Designing a nanobody against a bacterial HNH nuclease domain-containing protein

Target sequence: MAHQVNRTLLNEPFDQLIVLYVWSKATIIPKHDQNEIRKDRCGAWIKFADYGNVNSEYGWEIDHEKPVAKGGTDDLKNLQPLHWRNNRGKGDNWPDWTCSYKSSK

Starting nanobody: QVQLVESGGGLVQAGGSLRLSCTASGRTSSIILMAWFRQAPGKEREFLATVEIDDGKAYYMDSVKGRFTISRDKGKNTVYLQMDSLKPEDTAVYYCTASLTGSRGKRYWGQGTQVTVSS

The predicted pose of the binder on its target:
């Protein structure tokens, strides 16, 4: 079976602590509650509560920086928070890939 | 299998400090994160802080940032919660939990340790 987005190597949901830890890697937005809203590396705003919600303007996912398809693992250093549109745009491209979405403000 | 045991709770005056400990035993080499939660009477269990075991990076909820410090002693399979400037609203049972590599999302909890802060 092909590896699914926002899933561990075994295609299981990430546990709650991993989600919280990966969230902490996202960029803090000045004058906003850092537990509620942050930015991914592309400048897209993401909301903690919208984890895994691809119907939200602020939905985000845990991405394997080195994709599973290319031998990437669930090591915490290989996990990053991406807005779901940027995760789709990245796909299995690595190490070279381009951001697809940036919030207008 | 992992077993977690909390200790260090007790009765303390407001403004005081306590240090909680949580020691893991069993299949501890798979632990990648440990965390503290608390549950006050009539409330849901609340996340406080987490720490990555390998490098000691920590993440805190804003409600405790600056007052509570999570740390780990990798060699003893132990994490600590240093609680300073305690308030009566910090009264709760404090629980330790862990995330393991390859656990398929299974969550391990300790039995909890009571912290009571009197005014």
């Amino acid at each position: 079976m092909a590896h699914q987005v926002n899933r561990t190597l075994l295609n299981e949901p990430f546990d709650q602590l991993i989600v919280l830890y990966v969230w902490s890697k996202a960029t803090i937005i000045p004058k906003h509650d850092q537990n509620e809203i942050r930015k991914d590396r592309c400048g897209a705003w993401i909301k903690f509560a919208d984890y895994g919600n691809v119907n939200s303007e602020y939905g985000w996912e845990i991405d394997h920086e080195k994709p599973v398809a290319k031998g990437g693992t669930d090591d915490l250093k290989n996990l990053q928070p991406l807005h779901w549109r940027n995760n789709r745009g990245k796909g299995d491209n690595w190490p070279d890939w381009t951001c697809s979405y940036k919030s207008s403000k | 299998q992992v077993q977690l045991v909390e200790s260090g709770g007790g009765l303390v005056q407001a403004g005081g400090s306590l240090r909680l400990s949580c020691t893991a035993s069993g299949r501890t080499s798979s632990i990648i994160l440990m965390a503290w939660f608390r549950q006050a009477p009539g409330k849901e269990r609340e996340f406080l802080a987490t720490v990555e075991i390998d490098d000691g990076k920590a993440y805190y909820m804003d409600s405790v940032k600056g007052r509570f410090t999570i740390s780990r002693d990798k060699g003893k399979n132990t994490v600590y919660l240093q609680m300073d400037s305690l308030k009566p609203e910090d009264t709760a049972v404090y629980y330790c939990t862990a995330s393991l590599t390859g656990s398929r999302g299974k969550r391990y909890w300790g039995q909890g340790t009571q912290v009571t802060v009197s005014s």

The site on this HNH nuclease domain-containing protein centered on a helix presenting Leu17, Ile18, Leu20, Tyr21, Trp23 and Ser24, with Leu76 nearby and polar loop residues such as Glu12, Asp15 and Asn35 around it. The nanobody met the helix with all three CDRs and part of its framework. All structures and binding effects here were predicted, not measured. Numbering is sequential along each chain rather than by an antibody scheme, and every edit was made to the binder.

1. Tyrosine 59 to leucine, threonine 97 to valine and serine 99 to asparagine together made predicted affinity fall sharply. In CDR2, Tyr59 had rested against target Leu20, Trp23 and Ser24 and hydrogen-bonded to Trp23 and Asn35. In CDR3, Ser99 had bonded to target Asp15, while Thr97 grazed target Leu17. The variant could not be placed reliably, so losing the tyrosine was only a plausible cause. The starting sequence remained the working design.

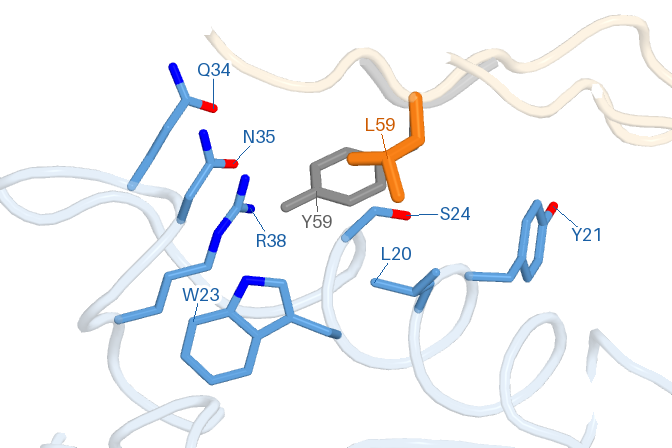
Tyrosine 59 to leucine, with the old side chain gray, the new one orange and target residues including Leu20, Trp23, Ser24 and Asn35 blue. Each close-up shows one of several predicted models, with close polar atoms joined by dashes; some don't hold up in repeat predictions, and the text doesn't count them.

2. Arginine 104 to glycine had a favorable computed effect on binding and was carried forward. This CDR3 position gave up a salt bridge with target Glu12 and only brushed Glu12 and Pro13 afterward, while binder Arg107 gained a hydrogen bond to target Gln16. Exposed salt bridges are often worth little, and glycine may have let the loop settle more comfortably.

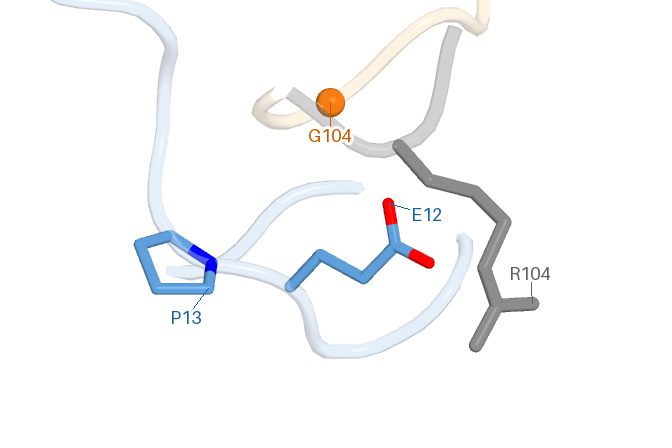
Arginine 104 to glycine, beside target Glu12 and Pro13.

3. The model suggested that alanine 35 to leucine left affinity far lower than before. The CDR1 alanine had set its methyl group against target Leu17, and no dependable pose emerged with leucine. A bigger hydrophobic group suited that neighbor chemically, but there was probably no room for it.

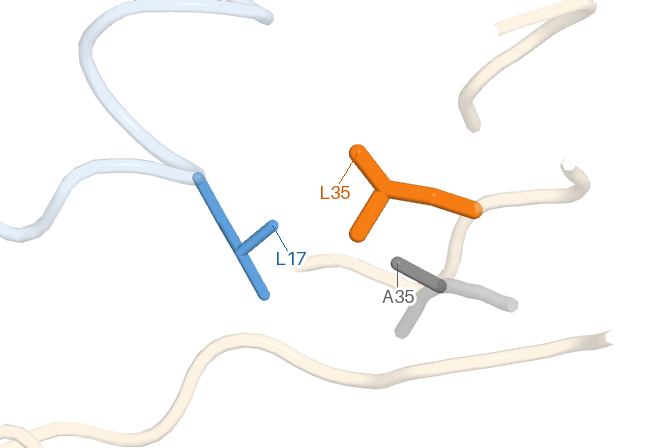
Alanine 35 to leucine, beside target Leu17.

4. With lysine 57 to threonine, the modelled interaction lost strength against the working design. Both side chains lay against target Tyr21 from CDR2, but binder Ile32 lost target Leu76, and binder Tyr59 lost its packing with target Leu20 and Trp23. The short, branched threonine may have kept its contact at the cost of shifting its neighbors.

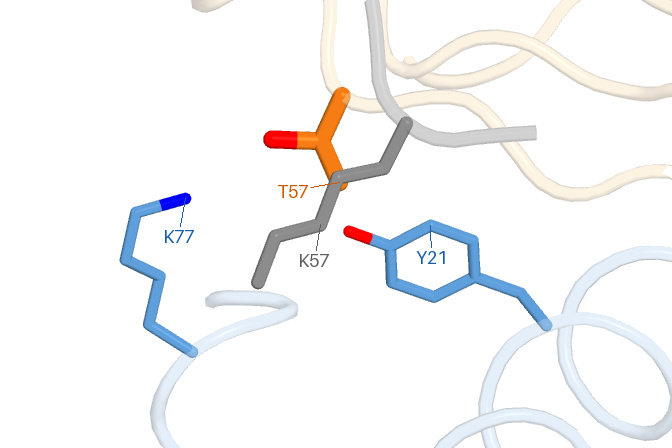
Lysine 57 to threonine, with target Tyr21 and Lys77.

5. The alanine 35 to arginine variant was expected to bind far more weakly than the working design. It gave no trustworthy pose. Arginine would have put bulk and charge where alanine had met target Leu17, and together with the leucine result this suggested a tight space.

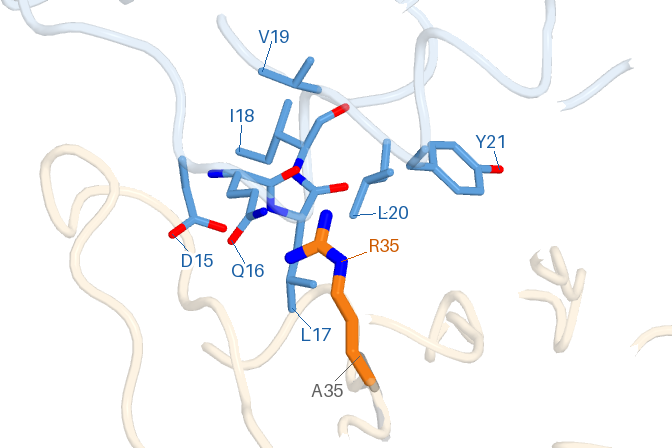
Alanine 35 to arginine, laid onto the earlier design's pose, with target Asp15 through Tyr21.

6. Glutamate 52 to valine, tyrosine 59 to methionine and glycine 104 to leucine lowered predicted affinity. Val52 in CDR2 still touched target Tyr21 and Leu76 but lacked glutamate's hydrogen bond to Tyr21 and salt bridge with target Lys77. Met59 retained only target Ser24, and Leu104 leaned on target Glu12. Stripping polar partners from CDR2 probably hurt, though no single edit could be blamed.

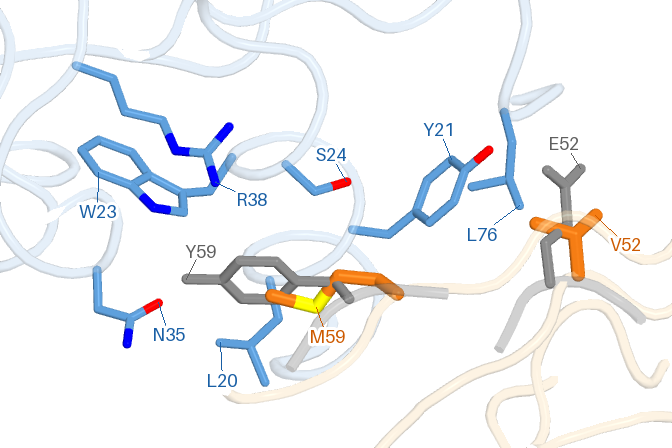
Tyrosine 59 to methionine and glutamate 52 to valine, with target residues including Tyr21, Trp23, Ser24 and Leu76.

7. Tyrosine 59 to asparagine came out as strongly unfavorable for predicted binding. Asn59 touched and hydrogen-bonded to target Tyr21 in place of all the tyrosine's partners. Binder Asp62 also lost its backbone hydrogen bond to target Asn35, and binder Arg107 its bond to target Gln16. This isolated edit suggested that a small polar group could not replace the ring's reach and surface.

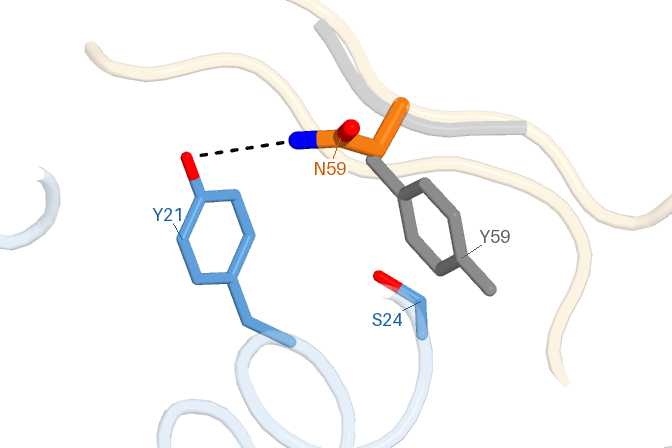
Tyrosine 59 to asparagine, with the old binder laid onto the new pose, near target Tyr21 and Ser24.

8. Glutamate 52 to threonine with arginine 107 to phenylalanine left modelled affinity much lower than before. Arg107 in CDR3 had paired with target Asp15, bonded to Gln16 and lain along Leu17, while binder Glu52 had engaged target Tyr21, Leu76 and Lys77. Neither replacement could form a salt bridge, a likely cost, but the new pose was too uncertain to interpret.

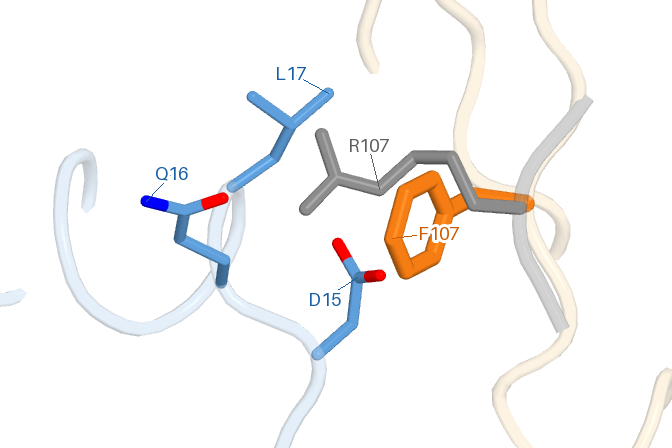
Arginine 107 to phenylalanine, laid onto the earlier design's pose, with target Asp15, Gln16 and Leu17.

9. With isoleucine 32 to glutamate, aspartate 55 to tyrosine and tyrosine 59 to phenylalanine, the computed interaction lost strength. Glu32 in CDR1 bonded to the backbone of target Leu76, but gave up target Ile18 and brought negative charge close to target Asp75. Tyr55 in CDR2 lost the salt bridge to target Lys77, and Phe59, lacking the hydroxyl, kept only target Ser24. Any of these could have contributed.

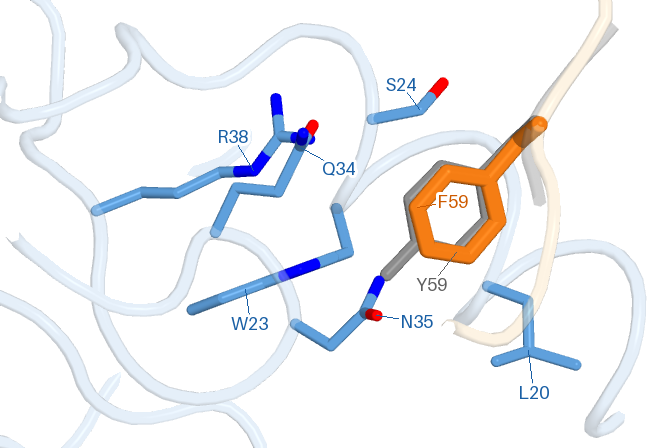
Tyrosine 59 to phenylalanine, with target residues including Leu20, Trp23, Ser24 and Asn35.

10. The aspartate 55 to asparagine variant was predicted to bind much more weakly. The neutral amide lost the salt bridge with target Lys77 and found no lasting partner. Binder Tyr59 lost its packing with target Leu20 and Trp23, and binder Asp62 its backbone bond to target Asn35. In this working design, the charge pair may have helped position CDR2.

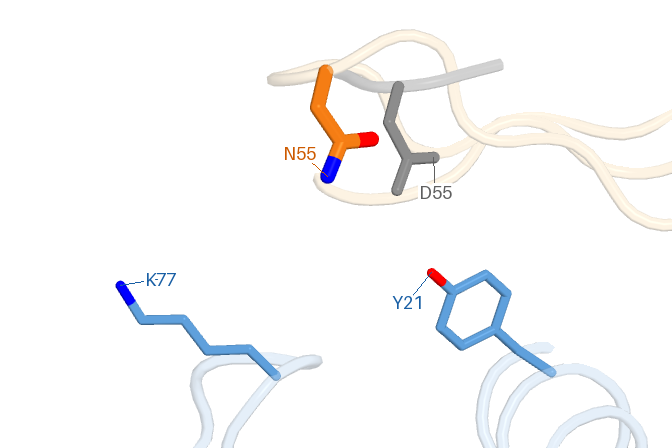
Aspartate 55 to asparagine, with target Tyr21 and Lys77.

11. With alanine 58 to threonine and glycine 105 to threonine, predicted affinity rose, and both edits were kept. Position 58 in CDR2 made no consistent contact before or after. In CDR3, Thr105 reached target Pro13 where glycine had lacked a partner. That added surface offered a reasonable explanation, although an indirect effect of Thr58 remained possible.

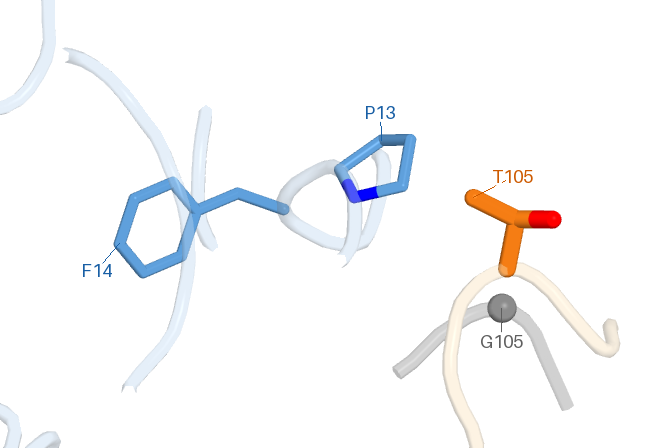
Glycine 105 to threonine, beside target Pro13 and Phe14.

12. Threonine 97 to leucine, serine 99 to arginine and lysine 106 to histidine had a very unfavorable computed effect. Arg99 replaced a hydrogen bond to target Asp15 with a salt bridge and touched target Leu17 and Ile18. However, Leu97 now only skimmed Leu17, and His106 lost a faint contact with Asp15. Hydrogen bonds from binder Tyr59 to target Trp23 and from binder Tyr60 to target Asn35 also disappeared, so the bulkier CDR3 may have displaced the rest of the interface.

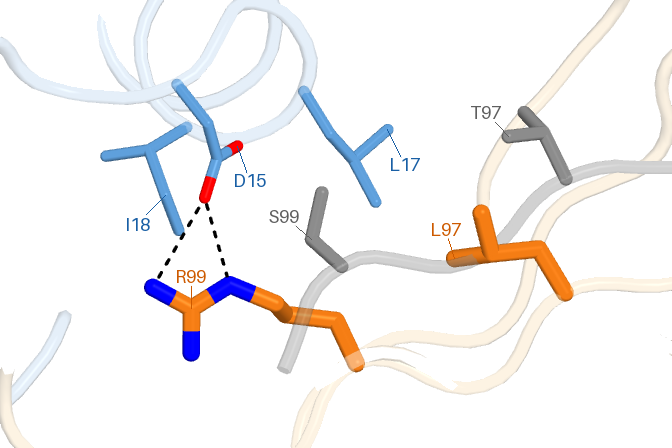
Serine 99 to arginine and threonine 97 to leucine, with target Asp15, Leu17 and Ile18.

13. The model suggested that aspartate 55 to glutamate, serine 99 to alanine and leucine 100 to threonine left affinity higher, and all three joined the working design. Asp55 by then only grazed target Tyr21, and Glu55 only grazed target Lys77. Ala99 lost the hydrogen bond to target Asp15, while position 100 stayed out of steady contact. Binder Thr105 gained packing with target Asp15 and Ile18, and binder Arg107 with Asp15, though binder Ile32 and Glu52 lost contacts. CDR3 may have seated more closely, but the contacts did not fully explain the gain.

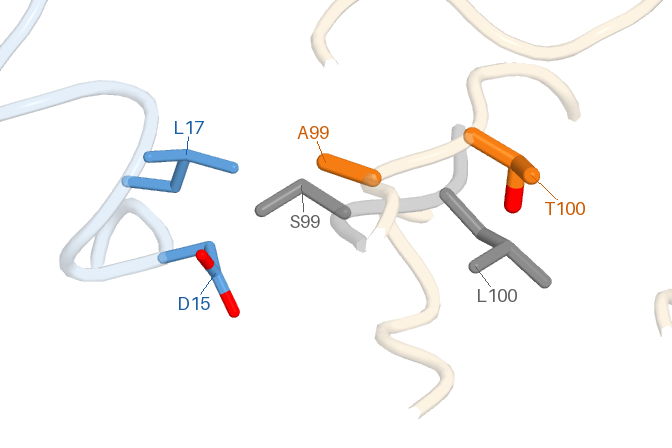
Serine 99 to alanine and leucine 100 to threonine, with target Asp15 and Leu17.

14. With glutamate 55 to leucine, the modelled interaction kept about the same strength, so Glu55 stayed. Leucine gave up only a marginal contact with target Lys77. Unlike in round 10, there was no salt bridge to break, which probably explained why the charge had become dispensable.

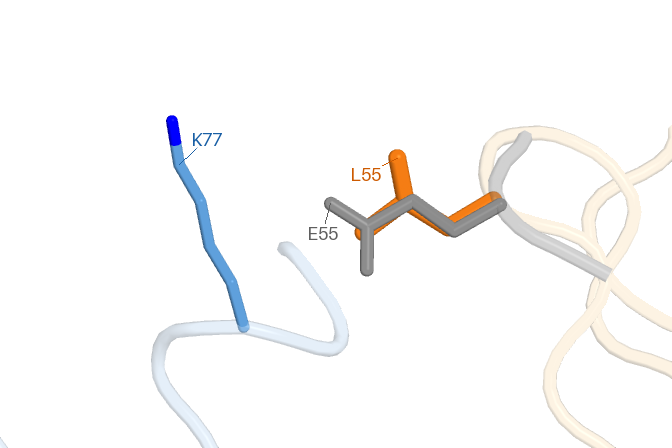
Glutamate 55 to leucine, near target Lys77.

15. The variant with glutamate 55 to aspartate, tyrosine 59 to glutamate and alanine 99 to methionine was expected to bind far more weakly. Asp55 merely brushed target Tyr21, and Met99 spread over target Asp15, Leu17 and Ile18. Glu59 held only target Ser24, while binder Tyr60 and Met61 lost their contacts with target Asn35. The missing tyrosine and crowding at binder position 99 were both plausible causes.

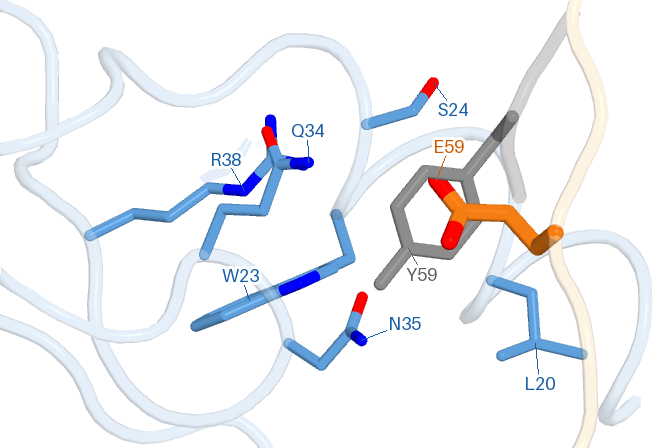
Tyrosine 59 to glutamate, with target residues including Leu20, Trp23, Ser24 and Asn35.

16. For threonine 50 to arginine with tyrosine 59 to phenylalanine, predicted affinity fell steeply. Thr50 in CDR2 had sat at the edge of target Leu17, and Tyr59 had hydrogen-bonded to target Trp23 and Asn35. No reliable complex emerged. A large charged group beside the hydrophobic helix, the missing hydroxyl, or both could have been responsible.

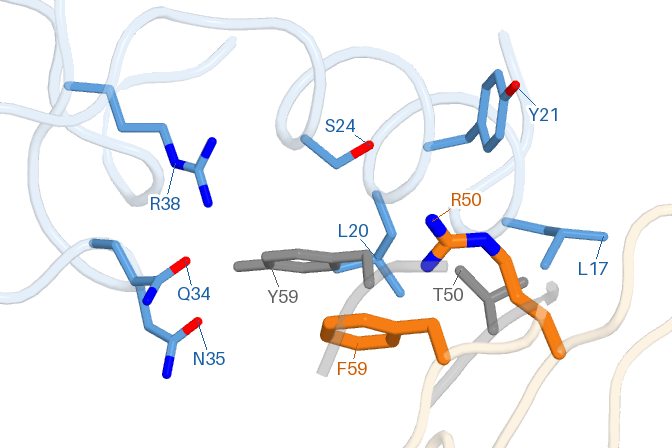
Tyrosine 59 to phenylalanine and threonine 50 to arginine, with target residues including Leu17, Leu20, Tyr21 and Asn35.

17. Threonine 50 to asparagine with serine 103 to glycine had essentially no computed effect, and neither was kept. Asn50 lightly touched target Leu17, Leu20 and Tyr21, and position 103 in CDR3 skimmed target Leu10 either way. Binder Phe37 and Thr97 gained packing with target Leu17 while binder Tyr59 lost target Leu20, so the changes may have offset each other.

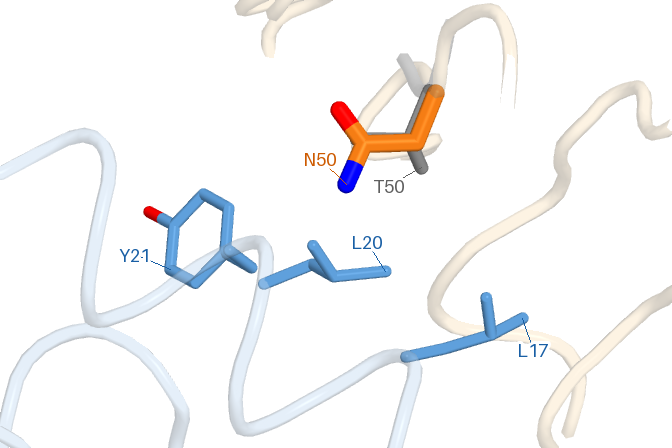
Threonine 50 to asparagine, with target Leu17, Leu20 and Tyr21.

18. Isoleucine 32 to alanine left modelled affinity about where it was, and Ile32 stayed. Alanine still reached target Leu76 from CDR1, and binder Thr50 and Arg107 picked up packing with target Leu17. A methyl group seemed sufficient at this position.

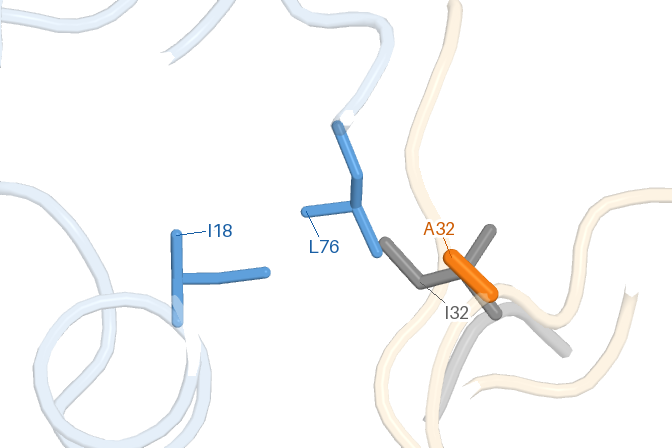
Isoleucine 32 to alanine, with target Ile18 and Leu76.

The best design came from round 13 and was predicted to bind far better than the start, with a confidently modelled interface. It carried aspartate 55 to glutamate, alanine 58 to threonine, serine 99 to alanine, leucine 100 to threonine, arginine 104 to glycine and glycine 105 to threonine.

Final nanobody: QVQLVESGGGLVQAGGSLRLSCTASGRTSSIILMAWFRQAPGKEREFLATVEIDEGKTYYMDSVKGRFTISRDKGKNTVYLQMDSLKPEDTAVYYCTAATTGSGTKRYWGQGTQVTVSS

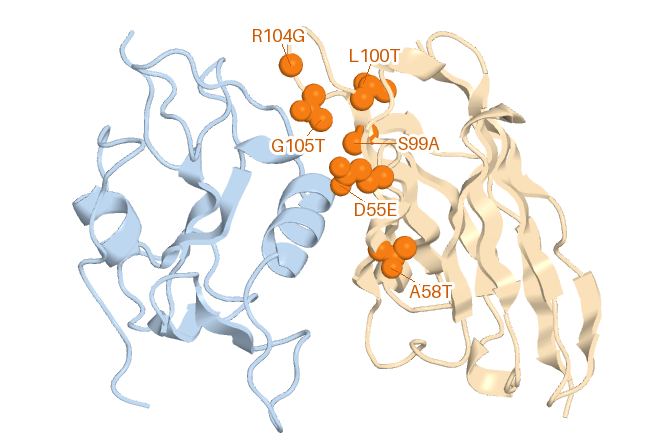
The whole final complex, with the target pale blue, the binder pale orange and side chains that differ from the start as orange spheres.

For this target, the predictions favored a close hydrophobic fit to the helix, flanked by polar contacts. Binder Leu33, Ala35 and Phe47 together covered target Leu17, Ile18, Leu20 and Tyr21, although of these only Ala35 was varied. Binder Glu52 and Lys57 also lay against target Tyr21, and the long lysine did better than threonine. The clearest preference was for tyrosine at binder position 59, which combined ring packing with hydrogen bonds to target Trp23 and Asn35. Every variant that replaced it fared worse. Beside it, binder Tyr60, Met61 and Asp62 held target Asn35.

In CDR3, the predictions favored glycine at 104 and, on the weaker evidence of combined edits, a small residue at 99, threonine at 105 and arginine at 107 facing target Asp15. They argued against bulk at binder position 35, and possibly at 50 and 99. Binder position 32 tolerated alanine, while the acid at 55 appeared to matter only when it formed a salt bridge with target Lys77.